# Nanobody variants against an HAD-IA family hydrolase

The nanobody covered a patch of loops, strands and helices on an HAD-IA family hydrolase from Actinomycetes, where aromatic rings lay among charged side chains and exposed backbone. All structures were computed rather than measured, so every effect on binding is a prediction.

Target sequence: MNRTIGQQCVLRIFDVFVFFDWYNTLSRAQFWDSILTNDRHPVAAPLRGALEELFRGRKDYVGAWMRGAVSDTDVIDTLNITLPTRYRDDYLLRELLRDCRNAPVDPDMADIVRSLRRHAFLAVASDNMDCFVQASPKILSGELAIDELIVSSEVGSLKKESPQRFFGPTLERYGLQPANAILIDDCADTCQRFRDWGGHALHYTEPARLRTEIRRLLPELTMLATRETPGLRSTA

Starting nanobody: QLQLVESGGGLVQAGGSMRLSCAASRNNNKDFVGWHRQAPGKQRELVAKIKWGKTGYADSVKGRFTISRDNTKNTVYLQMNSLKVEDTAVYYCAATDPKASEEYWGQGTQVTVSS

A model of the two together, with the target as the first chain:
């Protein structure tokens, strides 16, 4: 428990849970990057077109996909991509899984995660589909030392739809309250819903600003704010 | 299935010490493990937690209780020092597998602190 009778708003090391968004925060990877970043790939153009149509024109279906109500295979079937005969029938699913497993972490963000992992409990909290879950990113077992992974397709709800449903069970297991939680997310609406629930939220734009905001909320982490790697100085 | 077996409870005088053990049936060094307690007429409360080597404590036990893990024995310990009558409770260990989102509980061990 992070509070006593009469105490307010003091965050202490290991009484804090930091939740990181994945997309546009820890990673810039997108679905099927291995195909879509290669203009000469035989299905890149039709796949790009089909995905544009899906995300623009079928937002409710995309929401169902992210909640786990529609499978990755069902979505791939809906995209209706004609594969060259040399490709396996499950090629698009296999590449999606592979791309999730190989998604790079932004080096500046990886440094922030490494600095925080010794001082706070850490999670990835992502609105994402089953392939991301199945890929079980090396985040949980890698040098980044992320403690928990929370994905909307397993929860059955998006982050902003119900912060209590999405984040609550993890906080409760750790004996923490929303006031002990920090969300780092590039979506302003998600950040505001998290604040309305009673948590702290940092709307992510870029690493240097994030370091400053973390220092403000967690003054005991002054080493994080003052120990920039040489590479981070050149990119900020 | 993960099985958890608590041991080490019993009767102790106020000011005394006691160590509880939570033995797991398989390697669980990546799991979240918590010690909970439930006093008569009270709700169950988390008193100590460990994930990897990161630990945390309820305010009521900070400085008196220490949670630790022996990965070679798949066992999590709760060292309880400077025990108070208020610490009298049934103590439970619980473990959560990150991927399965399953929570496993031991059967509990009674700790009684007499004045």

Numbering is sequential along each chain, with no antibody scheme. All edits were to the nanobody, and the starting design served as the current lead until displaced.

## Trial 1

The edits were tryptophan in place of Phe32, arginine in place of Tyr57 and serine in place of Ala58. In CDR1, Phe32 had rested against target Arg173 and Tyr174. In CDR2, Tyr57 had grazed target Asp15, and Ala58 had made no lasting contact.

The variant was predicted to bind far worse and could not be placed reliably, leaving the responsible edit unknown.

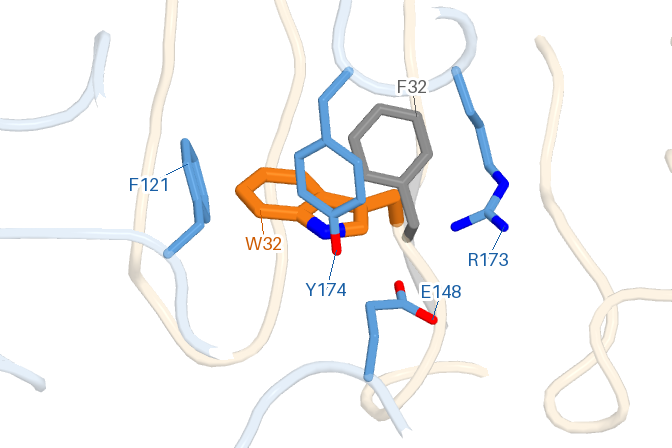
Tryptophan (orange) in place of Phe32 (gray), overlaid on the earlier pose, with target residues including Arg173 and Tyr174 in blue. Each close-up shows one of several predicted models, with close polar atoms joined by dashes; only those that persist from model to model count as bonds in the text.

## Trial 2

CDR2 received arginine in place of Lys51 and leucine in place of Lys54. Both lysines had lain against target Phe121 and hydrogen-bonded to target backbone, forming salt bridges to the target's Glu148 and Asp147, respectively.

Predicted affinity fell sharply, and no dependable pose emerged. Leucine cannot make those polar bonds, and arginine's broader tip may have fitted poorly.

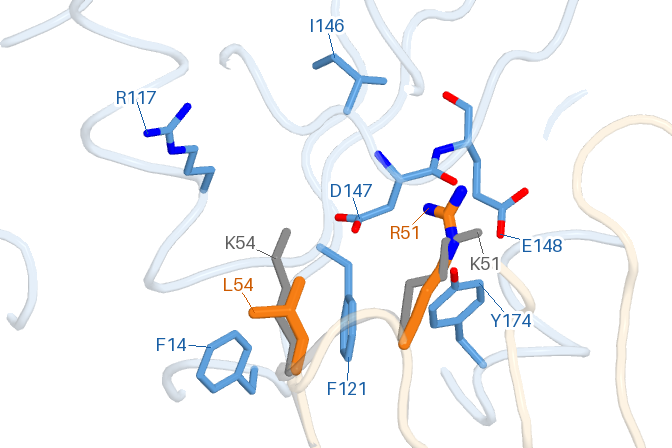
Arginine and leucine in place of Lys51 and Lys54, overlaid near target Phe121, Asp147 and Glu148.

## Trial 3

The sole edit was proline in place of Thr55, a CDR2 residue that had brushed target Phe14 and Phe121.

This brought a large predicted loss, with no settled binding position. Proline restricts the backbone and lacks an amide hydrogen, so it may have distorted the loop or prevented backbone pairing.

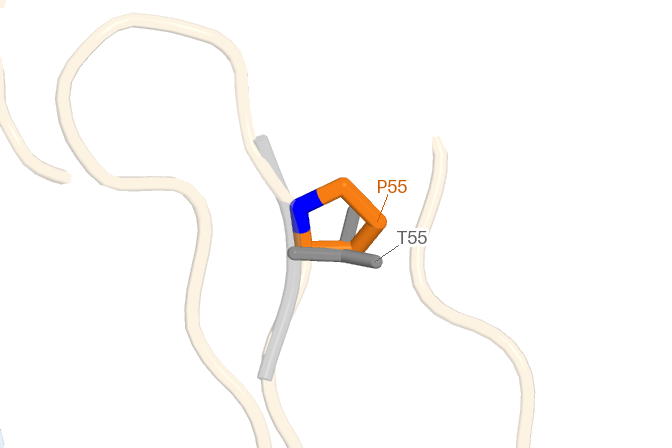
Proline in place of Thr55, overlaid on the earlier pose, with no target residue near enough to draw.

## Trial 4

This trial combined threonine in place of Lys54, tryptophan in place of Tyr57 and valine in place of Thr96. Lys54 had paired with target Asp147, Tyr57 had skimmed target Asp15, and Thr96 in CDR3 had leaned on target Arg173.

The set was predicted to be strongly deleterious, and its contacts were uncertain. Threonine, short and uncharged, probably could not replace the lysine's bonds.

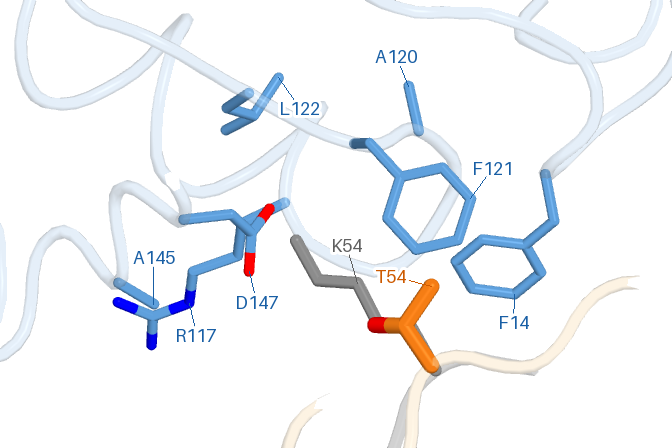
Threonine in place of Lys54, overlaid near target Phe14, Phe121 and Asp147.

## Trial 5

The variant carried arginine in place of Lys54, the partner of target Asp147, and glutamate in place of Thr96, which had touched target Arg173.

These edits were expected to reduce affinity greatly. No reliable complex emerged although both new charges complemented their target neighbours, suggesting that shape mattered too.

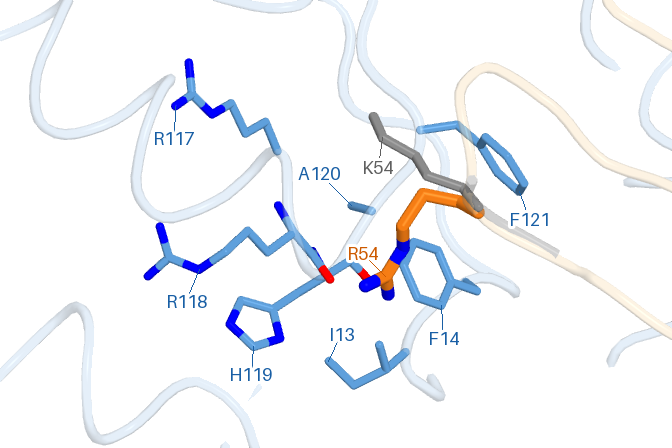
Arginine in place of Lys54, overlaid near target Phe14, Arg117 and Phe121.

## Trial 6

Leucine went in place of both Phe32 and Lys51, and arginine in place of Lys54. The phenylalanine had contacted target Arg173 and Tyr174, and the lysines target Phe121 and the nearby acids.

The predicted loss was large, and the binding position was unresolved. Removing a ring and a salt bridge together may have cost too much.

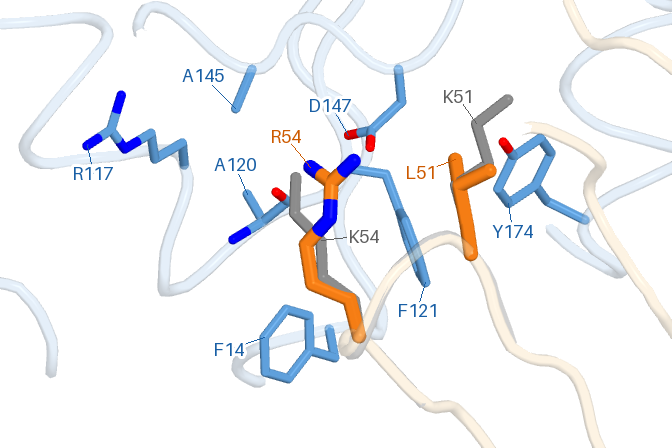
Leucine and arginine in place of Lys51 and Lys54, overlaid near target Phe121 and Asp147.

## Trial 7

The edits were isoleucine in place of Asn28, tyrosine in place of Thr96 and arginine in place of Ser101. Only Thr96 had held a steady contact, with target Arg173.

The variant was predicted to bind far better and became the current lead. In CDR3, Tyr96 lay against target Arg173 and Arg101 formed a salt bridge with target Glu154, while Ile28 in CDR1 found no regular partner. The pose shifted: binder Thr55 hydrogen-bonded to the backbone of target Arg12 and Phe14, binder Tyr57 met target Ile13, and binder Lys54 lost its bond to the backbone of target Arg117. The CDR3 edits plausibly drove the gain, though neither was isolated.

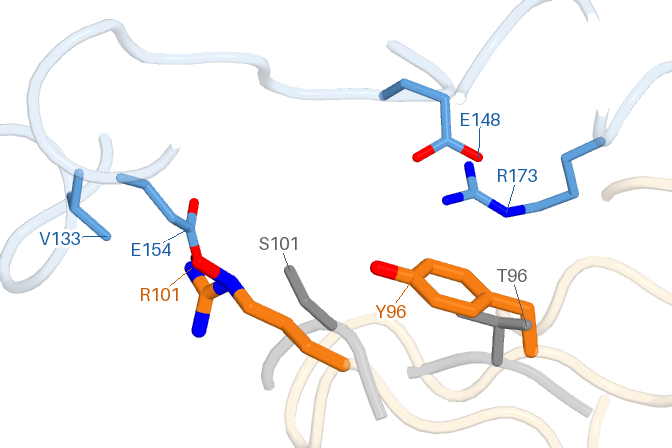
Tyrosine and arginine in place of Thr96 and Ser101, with target Glu154 and Arg173.

## Trial 8

Next came glutamine in place of Trp52, which had grazed target Asp147 from CDR2, and phenylalanine in place of Tyr96, which had rested on target Arg173.

Predicted affinity rose, and both edits were kept. Phe96 preserved the contact, suggesting that the hydroxyl was dispensable, and Gln52 lightly touched target Ala145, Ile146 and Asp147. These contacts did not clearly explain the gain.

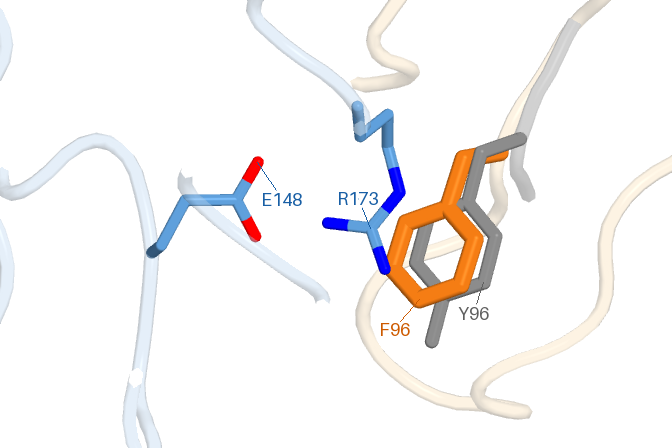
Phenylalanine in place of Tyr96, with target Glu148 and Arg173.

## Trial 9

This trial put aspartate in place of Phe32, whose ring had sat against target Arg173 and Tyr174.

The edit was predicted to be strongly deleterious and left no trustworthy pose. Despite the nearby arginine, a small acid apparently could not substitute for a broad nonpolar face.

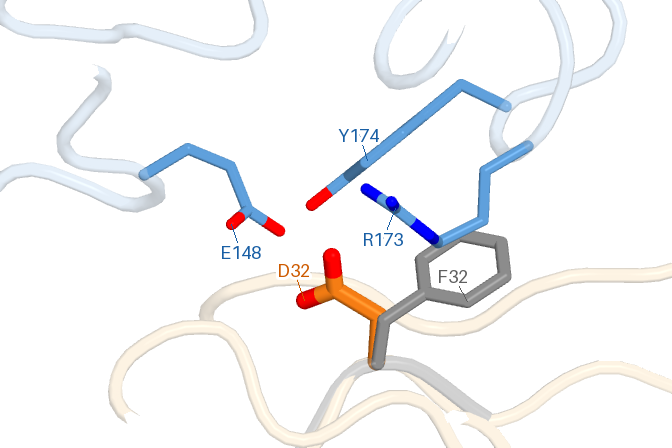
Aspartate in place of Phe32, overlaid near target Glu148, Arg173 and Tyr174.

## Trial 10

The edits were serine in place of Asp31, phenylalanine in place of Lys51 and arginine in place of Lys54. Asp31 in CDR1 had lacked a steady partner, whereas the lysines had paired with target Glu148 and Asp147.

Predicted affinity fell steeply, and new contacts could not be assigned. Disturbing both lysine sites was the likeliest cause.

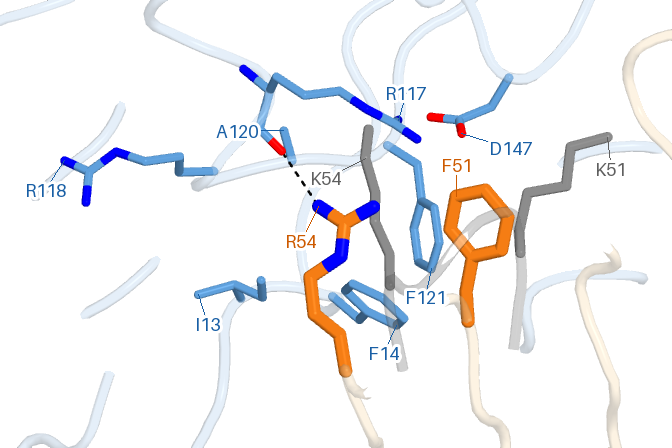
Phenylalanine and arginine in place of Lys51 and Lys54, with target Phe14, Phe121 and Asp147.

## Trial 11

The single edit was lysine in place of Arg101, which in the current lead had touched target Glu154 without a salt bridge.

It was expected to enhance affinity and was carried forward. Lys101 kept that contact and added a hydrogen bond to the backbone of target Leu149, perhaps more accessible to its compact tip.

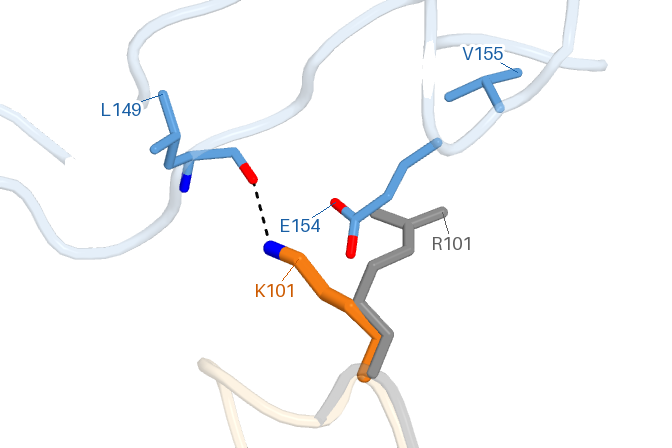
Lysine in place of Arg101, with target Leu149 and Glu154.

## Trial 12

Asparagine went in place of Gln52, which in this comparison had hydrogen-bonded to target Asp147.

The result was a predicted gain, and the variant became the current lead. Asn52 bonded to the same residue, so contacts alone gave no explanation. A shorter amide may have given up less flexibility on binding.

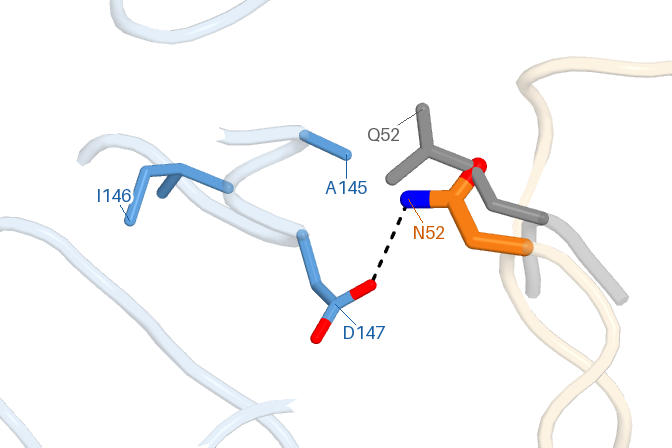
Asparagine in place of Gln52, with target Ala145, Ile146 and Asp147.

## Trial 13

Lysine went in place of Asn52, the hydrogen-bond partner of target Asp147.

The variant was predicted to bind worse, so asparagine stayed. Lys52 only skimmed target Ala145, Ile146 and Asp147, forming no salt bridge. Binder Lys51 lost contact with target Tyr174, although binder Thr55 gained a backbone bond to target Arg12. Lysine may have been too long to engage the acid.

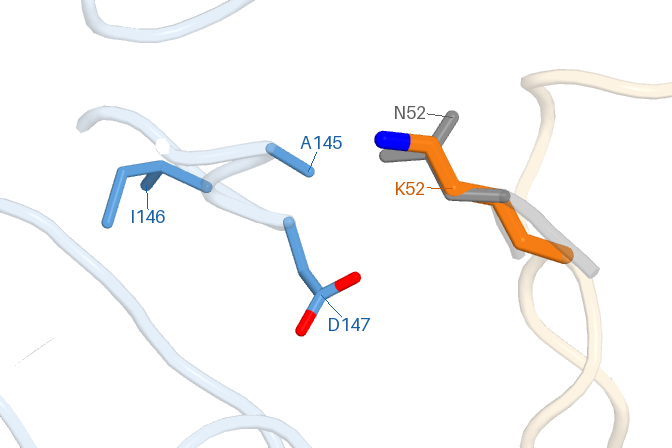
Lysine in place of Asn52, with target Ala145, Ile146 and Asp147.

## Trial 14

This trial paired phenylalanine in place of Lys49 with leucine in place of Lys101. Lys49 in CDR2 had lain against target Phe121 and Tyr174, bonding to the latter's backbone. Lys101 had engaged target Leu149 and Glu154.

A large predicted loss followed. Both replacements kept the packing but lost the hydrogen bonds. The nanobody shifted, separating its Leu46, Lys51 and Thr55 from their contacts with target Tyr174, Phe121 and Phe14, respectively. Nonpolar contact alone seemed insufficient to hold the pose.

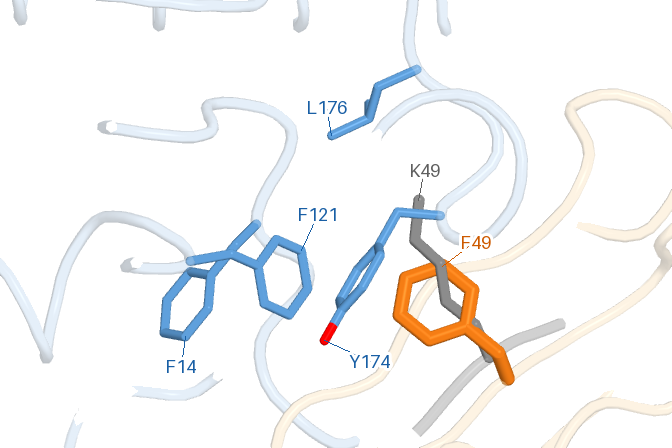
Phenylalanine in place of Lys49, with target Phe121 and Tyr174.

## Trial 15

The edits were phenylalanine in place of Lys54 and tyrosine in place of Phe96. Lys54 had touched target Phe14, Ala120, Phe121 and Asp147, and Phe96 had touched target Arg173.

The pair was expected to reduce affinity greatly. In a shifted pose, Phe54 retained only target Phe14, while Tyr96 met target Glu148 and Arg173. Binder Lys101 gained a salt bridge, but binder Lys51 lost its salt bridge and backbone bond. The weakened polar anchoring of CDR2 probably outweighed the additions.

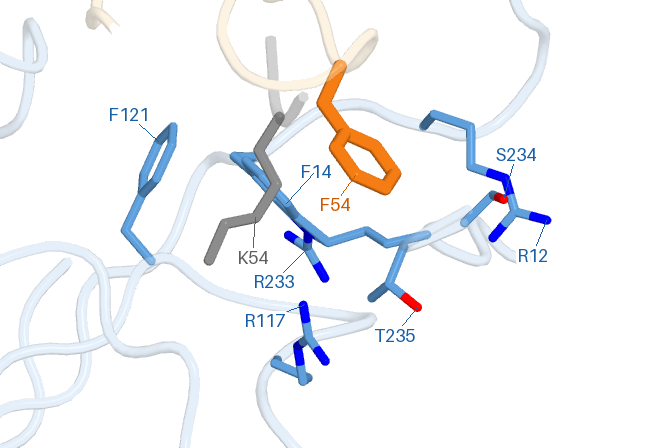
Phenylalanine in place of Lys54, with target Phe14, Arg117 and Phe121.

## Trial 16

The variant had leucine in place of Lys54, which had bonded to target Ala120 and Asp147, and arginine in place of Lys99, a CDR3 residue without lasting contacts.

It was predicted to bind far worse. Leu54 settled against target Arg118, Ala120 and Phe121, and Arg99 reached target Leu140. As the pose moved, binder Lys51 lost its salt bridge and binder Thr55 its backbone pairing. Again, extra CDR3 contacts apparently could not offset a disrupted CDR2.

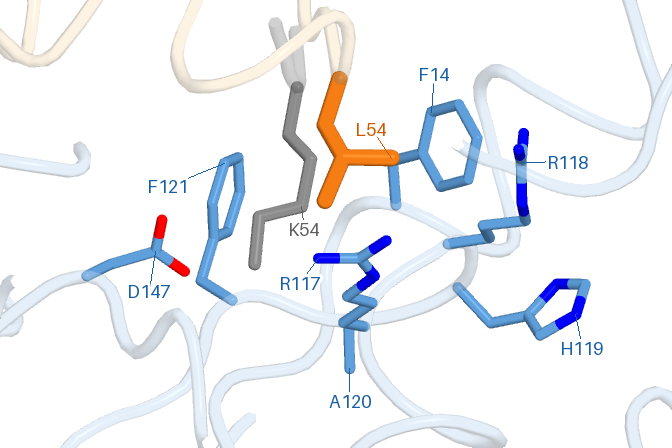
Leucine in place of Lys54, with target Arg118, Ala120 and Phe121.

## The best design and what the target favored

The design from trial 12 ranked highest and was predicted to bind far better than the start. It carried Ile28, Asn52, Phe96 and Lys101.

Final sequence: QLQLVESGGGLVQAGGSMRLSCAASRNINKDFVGWHRQAPGKQRELVAKIKNGKTGYADSVKGRFTISRDNTKNTVYLQMNSLKVEDTAVYYCAAFDPKAKEEYWGQGTQVTVSS

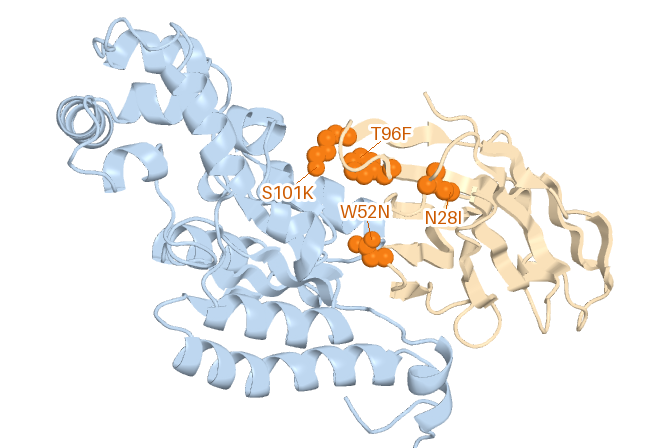
The final complex, with the target pale blue, the binder pale orange and side chains differing from the start as orange spheres.

The predictions favored lysines at binder positions 49, 51 and 54. Their hydrocarbon stems suited the aromatic patch around target Phe121, while their tips could bond to backbone and, for the latter two, to target Glu148 and Asp147. Every variant replacing one fared far worse, even with arginine, though none was a single edit.

Around this core, the models favored phenylalanines at binder positions 32 and 96 against target Arg173, a short amide at 52 for target Asp147, and lysine at 101 for target Leu149 and Glu154. Binder Thr55 and Tyr57 held the target's Ile13–Phe14 segment, and the unedited framework residues Leu46 and Lys62 met target Tyr174 and Asp15. The predictions argued against aspartate at binder position 32, lysine at 52, proline at 55, and trading the anchoring lysines for nonpolar side chains.